User: Which surface does this nanobody cover on its target, a bacterial BRCT domain-containing protein?

Target: MNPDNPFIGKSIAVTGKLDNYTRDGIKARLLELGAKPVSKVSGRTDYLILGTRPGNKLVKALALEITVLSEQEFERMNS

Starting nanobody: QVQLQESGGGLVQAGGSLRLSCAASGNTSSLGYMGWYRQAPGKEREFVAAIVWDGETFYADSVKGRFTISRDNAKNTVYLQMNSLKPEDTAVYYCASTNRAYWGQGTQVTVSS

Here is the predicted structure of the unmutated complex.
Amino acid sequence: MNPDNPFIGKSIAVTGKLDNYTRDGIKARLLELGAKPVSKVSGRTDYLILGTRPGNKLVKALALEITVLSEQEFERMNS
Amino acid sequence: QVQLQESGGGLVQAGGSLRLSCAASGNTSSLGYMGWYRQAPGKEREFVAAIVWDGETFYADSVKGRFTISRDNAKNTVYLQMNSLKPEDTAVYYCASTNRAYWGQGTQVTVSS
Repeated sequence: MNPDNPFIGKSIAVTGKLDNYTRDGIKARLLELGAKPVSKVSGRTDYLILGTRPGNKLVKALALEITVLSEQEFERMNS
Repeated sequence: QVQLQESGGGLVQAGGSLRLSCAASGNTSSLGYMGWYRQAPGKEREFVAAIVWDGETFYADSVKGRFTISRDNAKNTVYLQMNSLKPEDTAVYYCASTNRAYWGQGTQVTVSS
């Protein structure tokens, strides 16, 4: 675990299909990073990871001005 | 790092149309979406429209059917076609993108009756 990564303690939601992760895989990766995977977007959500064909979670995140990351951006930030 | 530049705002009569542009520069290859927010005086900023990198589009209910977002990947530019404009659409329009909430400077749209 990288103790200086930006995701420690952060609540993170995922929407859409990711290229490099299954649903359980991204949840496991987030836990490995010290993050808190969440199933719903709320005002307490810190990041949304955006896959392809996203649903209404994207609209909610944008309305709440939650920081949205592409899968590539997510991977670059945790390296 | 990504820089966003809005353009295309102006004064228009109700019922009219405007097309806003947002050009992105810098490391744009990893952007997951580009989109538009707006803020009227004395009001909170609100989401308007977004286009994700796979081409899917999303709109606030207040603009559905009137506004169309599109993207020109060759120019790294996103457009907002605004038709059937109403005085309530008067606001500063901001382009936004993924990762650390990149924002442009804003472009003023004023719709007069």

Expert: It covers a largely hydrophobic patch, formed by the target's helical L58, V59 and L62 and loop residues P54, V68 and L69, with charged E65 alongside. Numbering is sequential along each chain, without an antibody scheme. All structures and effects on binding here are computed predictions, not measurements.

User: Does V52I, in CDR2, enhance binding?

Expert: No, it reduces predicted binding. Valine rests against target P54, while the isoleucine variant cannot be placed reliably. The contacts do not explain why.

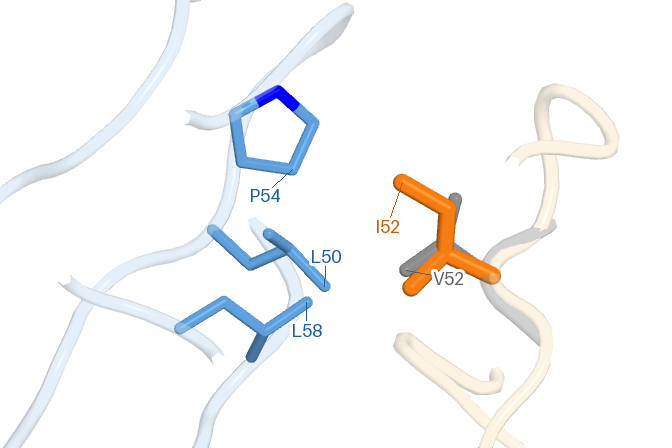
V52I near target P54 and L58, with the old side chain gray, the new one orange and target residues blue. Here and below, any dashes link polar atoms that lie close in one sampled model; the text goes by what most predictions agree on, which may be fewer bonds.

User: In which direction does R100F, in CDR3, push binding?

Expert: Nowhere; predicted binding stays about level. Either side chain only grazes target T67. Binder S30 loses its hydrogen bonds to target S70 and R76, and binder V52 leaves target P54. The start remains the running best.

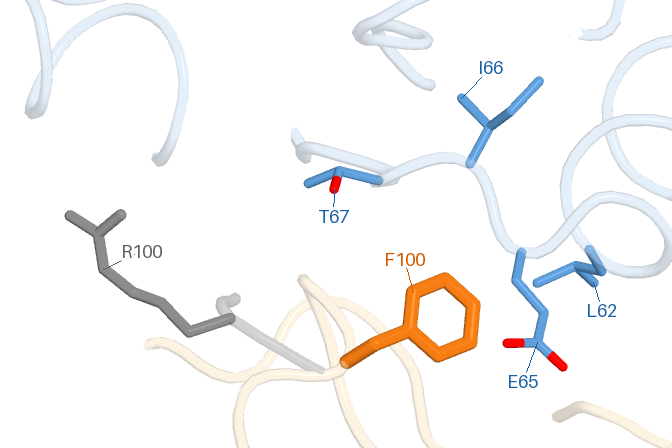
R100F near target E65 and T67, with the old binder laid onto the new pose.

User: G32S, in CDR1, would impair recognition. True?

Expert: True, recognition is predicted to suffer. Glycine brushes target L50 and S70, and serine leaves the binding mode uncertain. A small polar group may suit this partly greasy spot poorly.

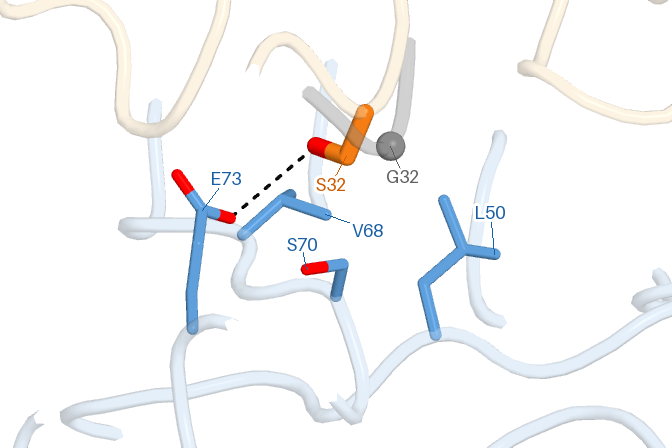
G32S near target L50, V68 and S70.

User: Does combining G32L, Y33W and V52I improve binding, or is it a liability?

Expert: It improves predicted binding, becoming the running best. Leucine reaches target L50, V68, L69 and S70, plausibly filling space that glycine leaves empty. Tryptophan keeps tyrosine's contact with target L62 but not V68, and isoleucine stays on target P54. Binder F47 gains target A63, while binder S30 and D54 lose their hydrogen bonds to the target. No single change can take the credit.

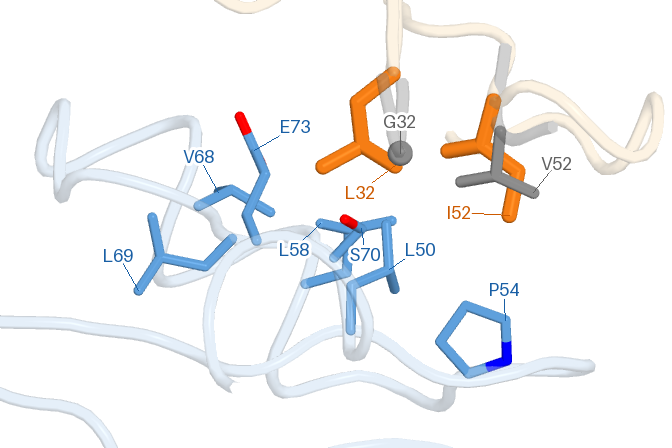
G32L and V52I near target L50, P54, V68 and L69.

User: What is the verdict on adding F58W, in CDR2?

Expert: Strongly detrimental, by prediction. Phenylalanine lies across target P54, L58 and V59, whereas tryptophan yields no dependable complex. The larger ring may fit poorly.

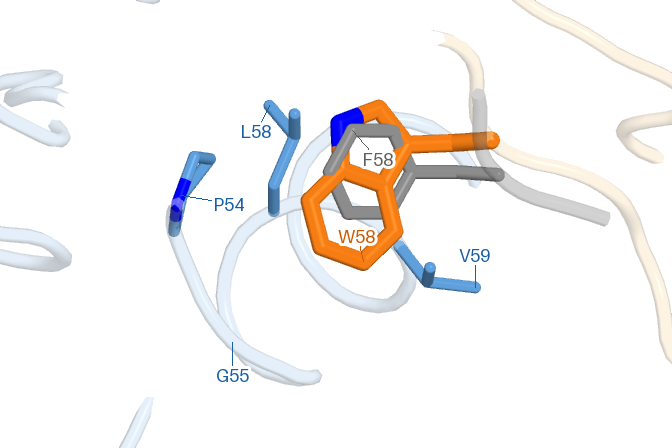
F58W near target P54, L58 and V59.

User: Do L32W, E56Y and F58Y together enhance binding?

Expert: No, they sharply reduce predicted binding. The step replaces two well-packed residues and binder E56, which only skims target R53. With no trustworthy arrangement afterward, the cause remains unclear.

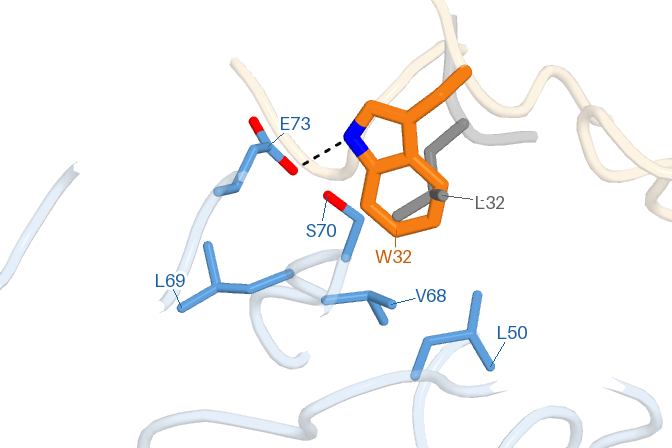
L32W near target L50, V68 and L69.

User: Which way do L32D and W33Y push binding?

Expert: Far downward in the prediction, with no settled placement. Aspartate puts a charge where leucine meets target L50, V68 and L69, which is probably costly. Losing tryptophan against target L62 could also contribute.

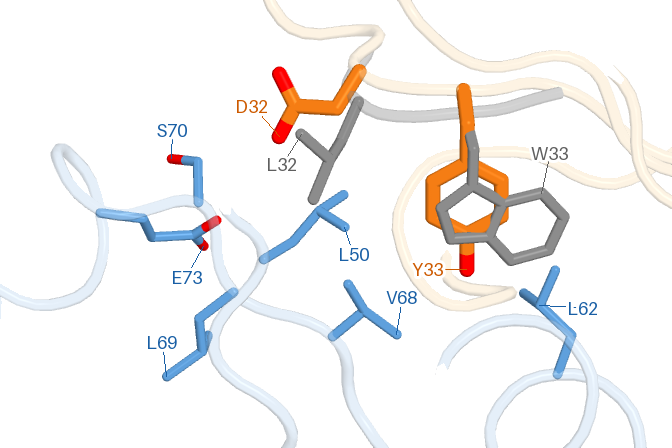
L32D and W33Y near target L50, L62 and V68.

User: L32I, F58D and R100Y together would impair recognition. True?

Expert: True, the expected impairment is severe, and no reliable complex emerges. Two hydrophobic contact residues change, along with an arginine that in the running best hydrogen-bonds to the backbone of target E65. Aspartate facing target L58 and V59 is a plausible culprit, but it is not isolated.

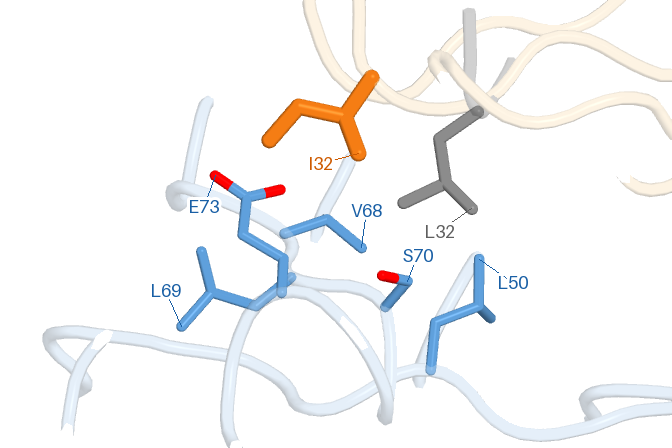
L32I near target L50, V68 and L69.

User: Is A50G, in CDR2, an improvement or a liability?

Expert: A major predicted liability. Alanine hardly touches target L62, yet glycine leaves the docking uncertain. So slight a contact does not explain this; added backbone flexibility might.

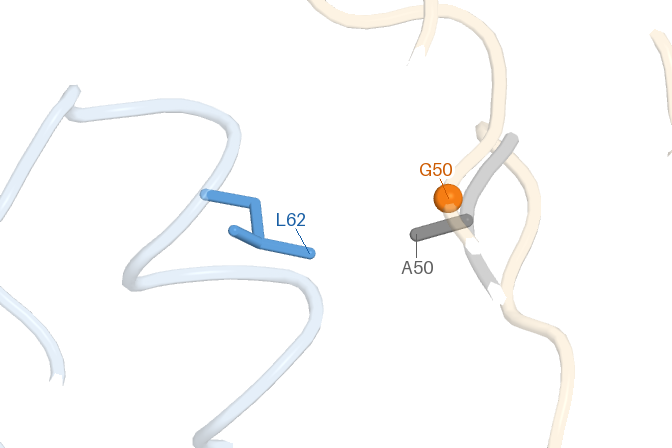
A50G near target L62.

User: What is the verdict on I52M with W53F?

Expert: Highly detrimental, as modelled. Isoleucine sits on target P54 and tryptophan grazes target T52, while the variant finds no convincing position. Either CDR2 change could be responsible.

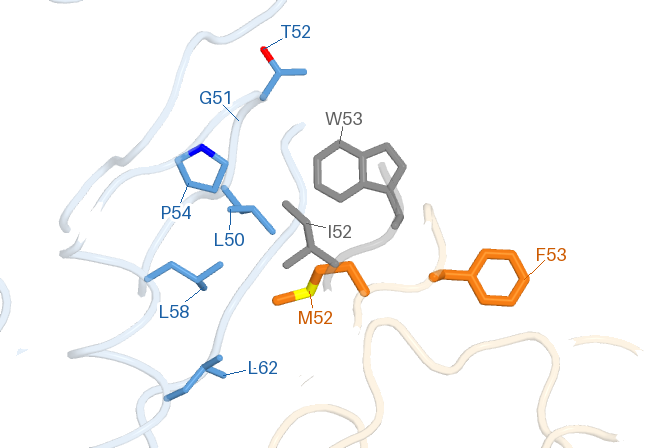
I52M and W53F near target L50, T52 and P54.

User: Does R100F enhance binding of the current running best?

Expert: Yes, it greatly enhances predicted binding and is carried forward. Phenylalanine gives up arginine's hydrogen bond to the backbone of target E65 but still lies against that residue, perhaps along its nonpolar carbons. The contacts alone do not explain so large a gain. Since the same change is neutral in the starting design, its value appears to depend on the rest of the binder.

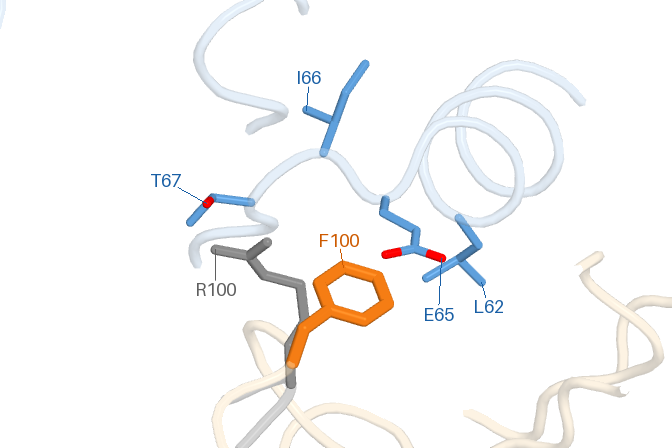
R100F near target L62, E65 and T67.

User: In which direction does F58Y push binding?

Expert: Steeply downward, by prediction. Tyrosine keeps target L58 and V59 but trades packing against P54 for a hydrogen bond to its backbone. That bond may not repay the cost of taking the hydroxyl out of water.

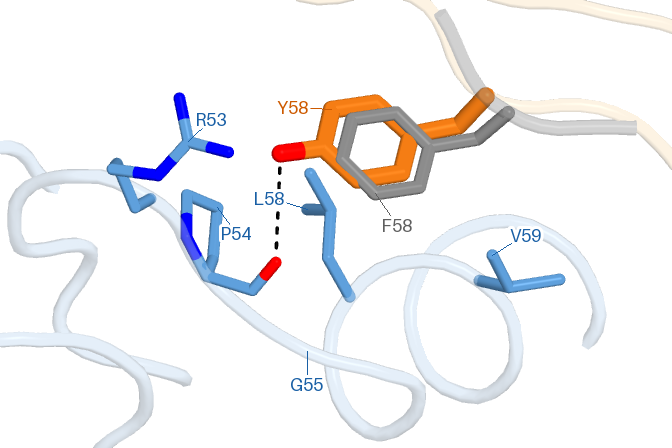
F58Y near target P54, L58 and V59.

User: A50L would impair recognition. True?

Expert: True, predicted recognition falls heavily. Alanine's light touch on target L62 gives way to an unresolved complex. Leucine may crowd the site, and since glycine also fares badly, alanine seems to suit the space.

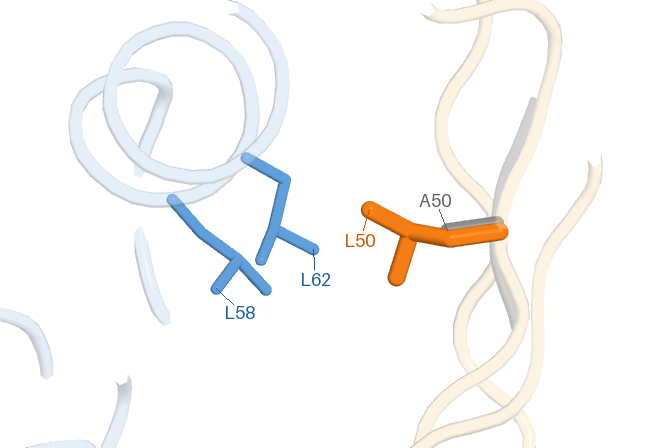
A50L near target L58 and L62.

User: With binder F100 in place, does F58W improve binding, or is it a liability?

Expert: It is a large predicted liability. Tryptophan retains target P54, L58 and V59 and adds G55 and N56. The contacts do not account for the loss, but they show that touching more residues need not help.

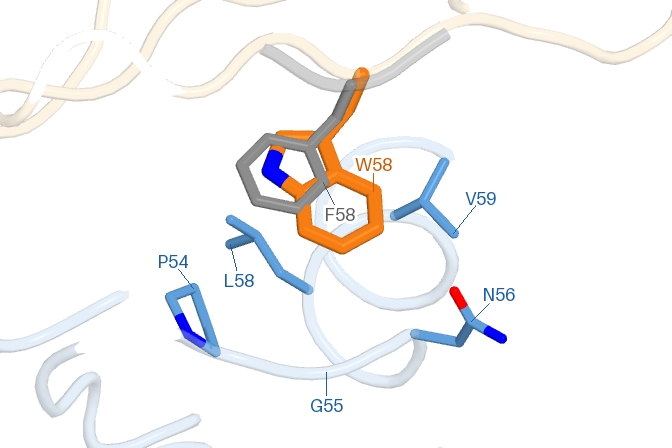
F58W near target P54, G55, N56, L58 and V59.

User: And the verdict on F58M?

Expert: Very detrimental in the prediction. Methionine holds target L58 and V59 but loses P54. Binder I52 picks up target L58, while binder F47 loses target V59. A flexible chain probably spans this patch less well than a flat ring.

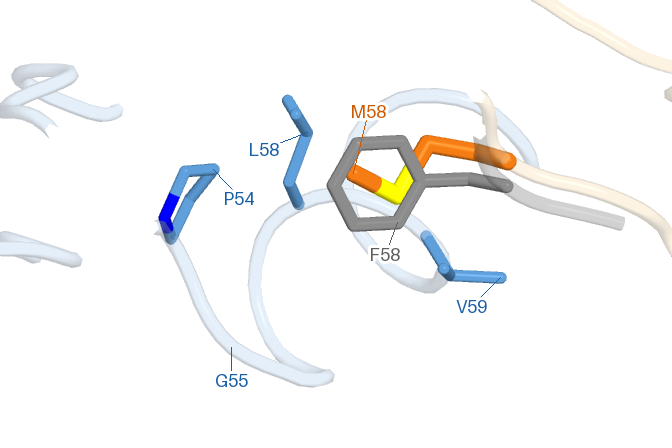
F58M near target P54, L58 and V59.

User: Does T28I with W53R enhance binding?

Expert: Yes, predicted binding improves, and both join the running best. Binder position 28, in CDR1, makes no lasting target contact before or after. At binder position 53, tryptophan's packing against target L50 gives way to arginine brushing target S70. The contacts reveal neither why this helps nor which change matters.

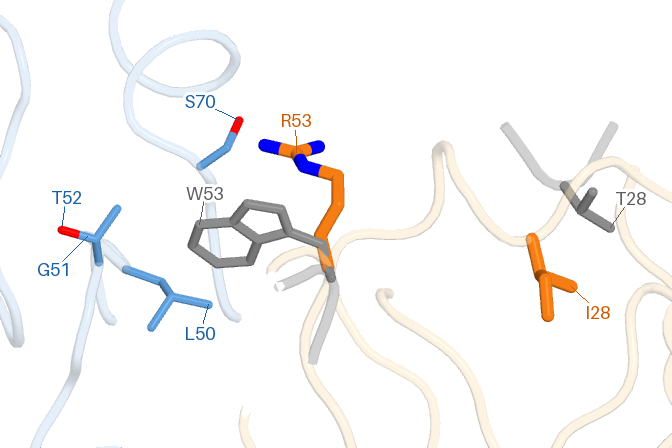
W53R and T28I, with target L50, T52 and S70.

User: Which way does T98G, in CDR3, push binding?

Expert: Upward, as predicted, so it is kept. Threonine only skims target V68, and glycine has no stable target contact. However, neighboring binder N99 gains packing against target T67 and a hydrogen bond to the backbone of target V68. Glycine may let the loop settle closer.

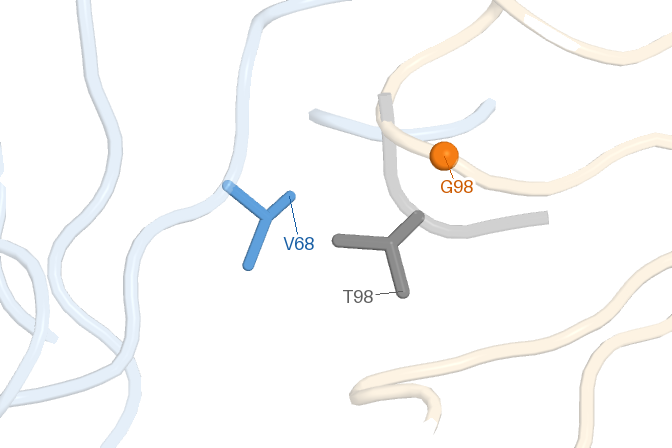
T98G near target V68.

User: F100P would impair recognition. True?

Expert: True, modelled recognition weakens, so phenylalanine stays. Proline loses the ring's contact with target E65 and may also constrain the loop.

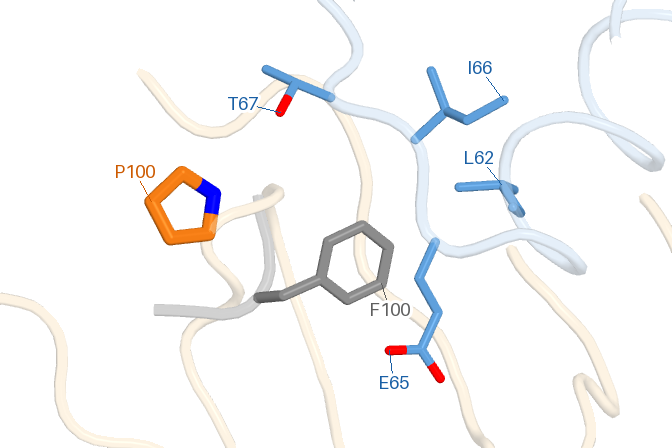
F100P near target E65 and T67.

User: Which design is best overall?

Expert: The one carrying T28I, G32L, Y33W, V52I, W53R, T98G and R100F. It is predicted to bind far better than the start, with a confidently modelled interface.

Its sequence: QVQLQESGGGLVQAGGSLRLSCAASGNISSLLWMGWYRQAPGKEREFVAAIIRDGETFYADSVKGRFTISRDNAKNTVYLQMNSLKPEDTAVYYCASGNFAYWGQGTQVTVSS

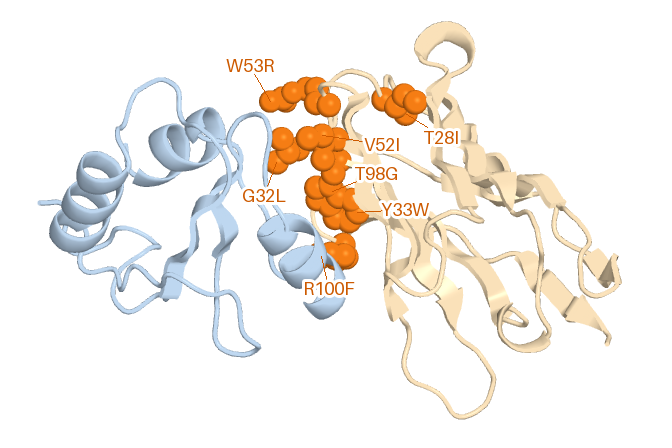
The whole final complex, with the target pale blue, the binder pale orange and side chains that differ from the start as orange spheres.

User: What does this target want from a binder?

Expert: The predictions favor closely fitted hydrophobic side chains. Binder L32 covers target L50, V68, L69 and S70, binder I52 meets target P54, and binder F58 spans target P54, L58 and V59. The binder's aromatic W33, Y37 and F47 gather around target L62, and its F100 lies against target E65.

A few polar links complete the interface, although no step tests them directly. Binder R45 forms a salt bridge with target E65, and binder Y37 and N99 hydrogen-bond to the target backbone at L62 and V68, respectively.

On the binder, the predictions favor keeping phenylalanine at 58 and alanine at 50, with glycine at 98 and the I28 and R53 pair. They argue against tryptophan, tyrosine or methionine at 58, glycine or leucine at 50, proline at 100, and probably polar or charged side chains at 32.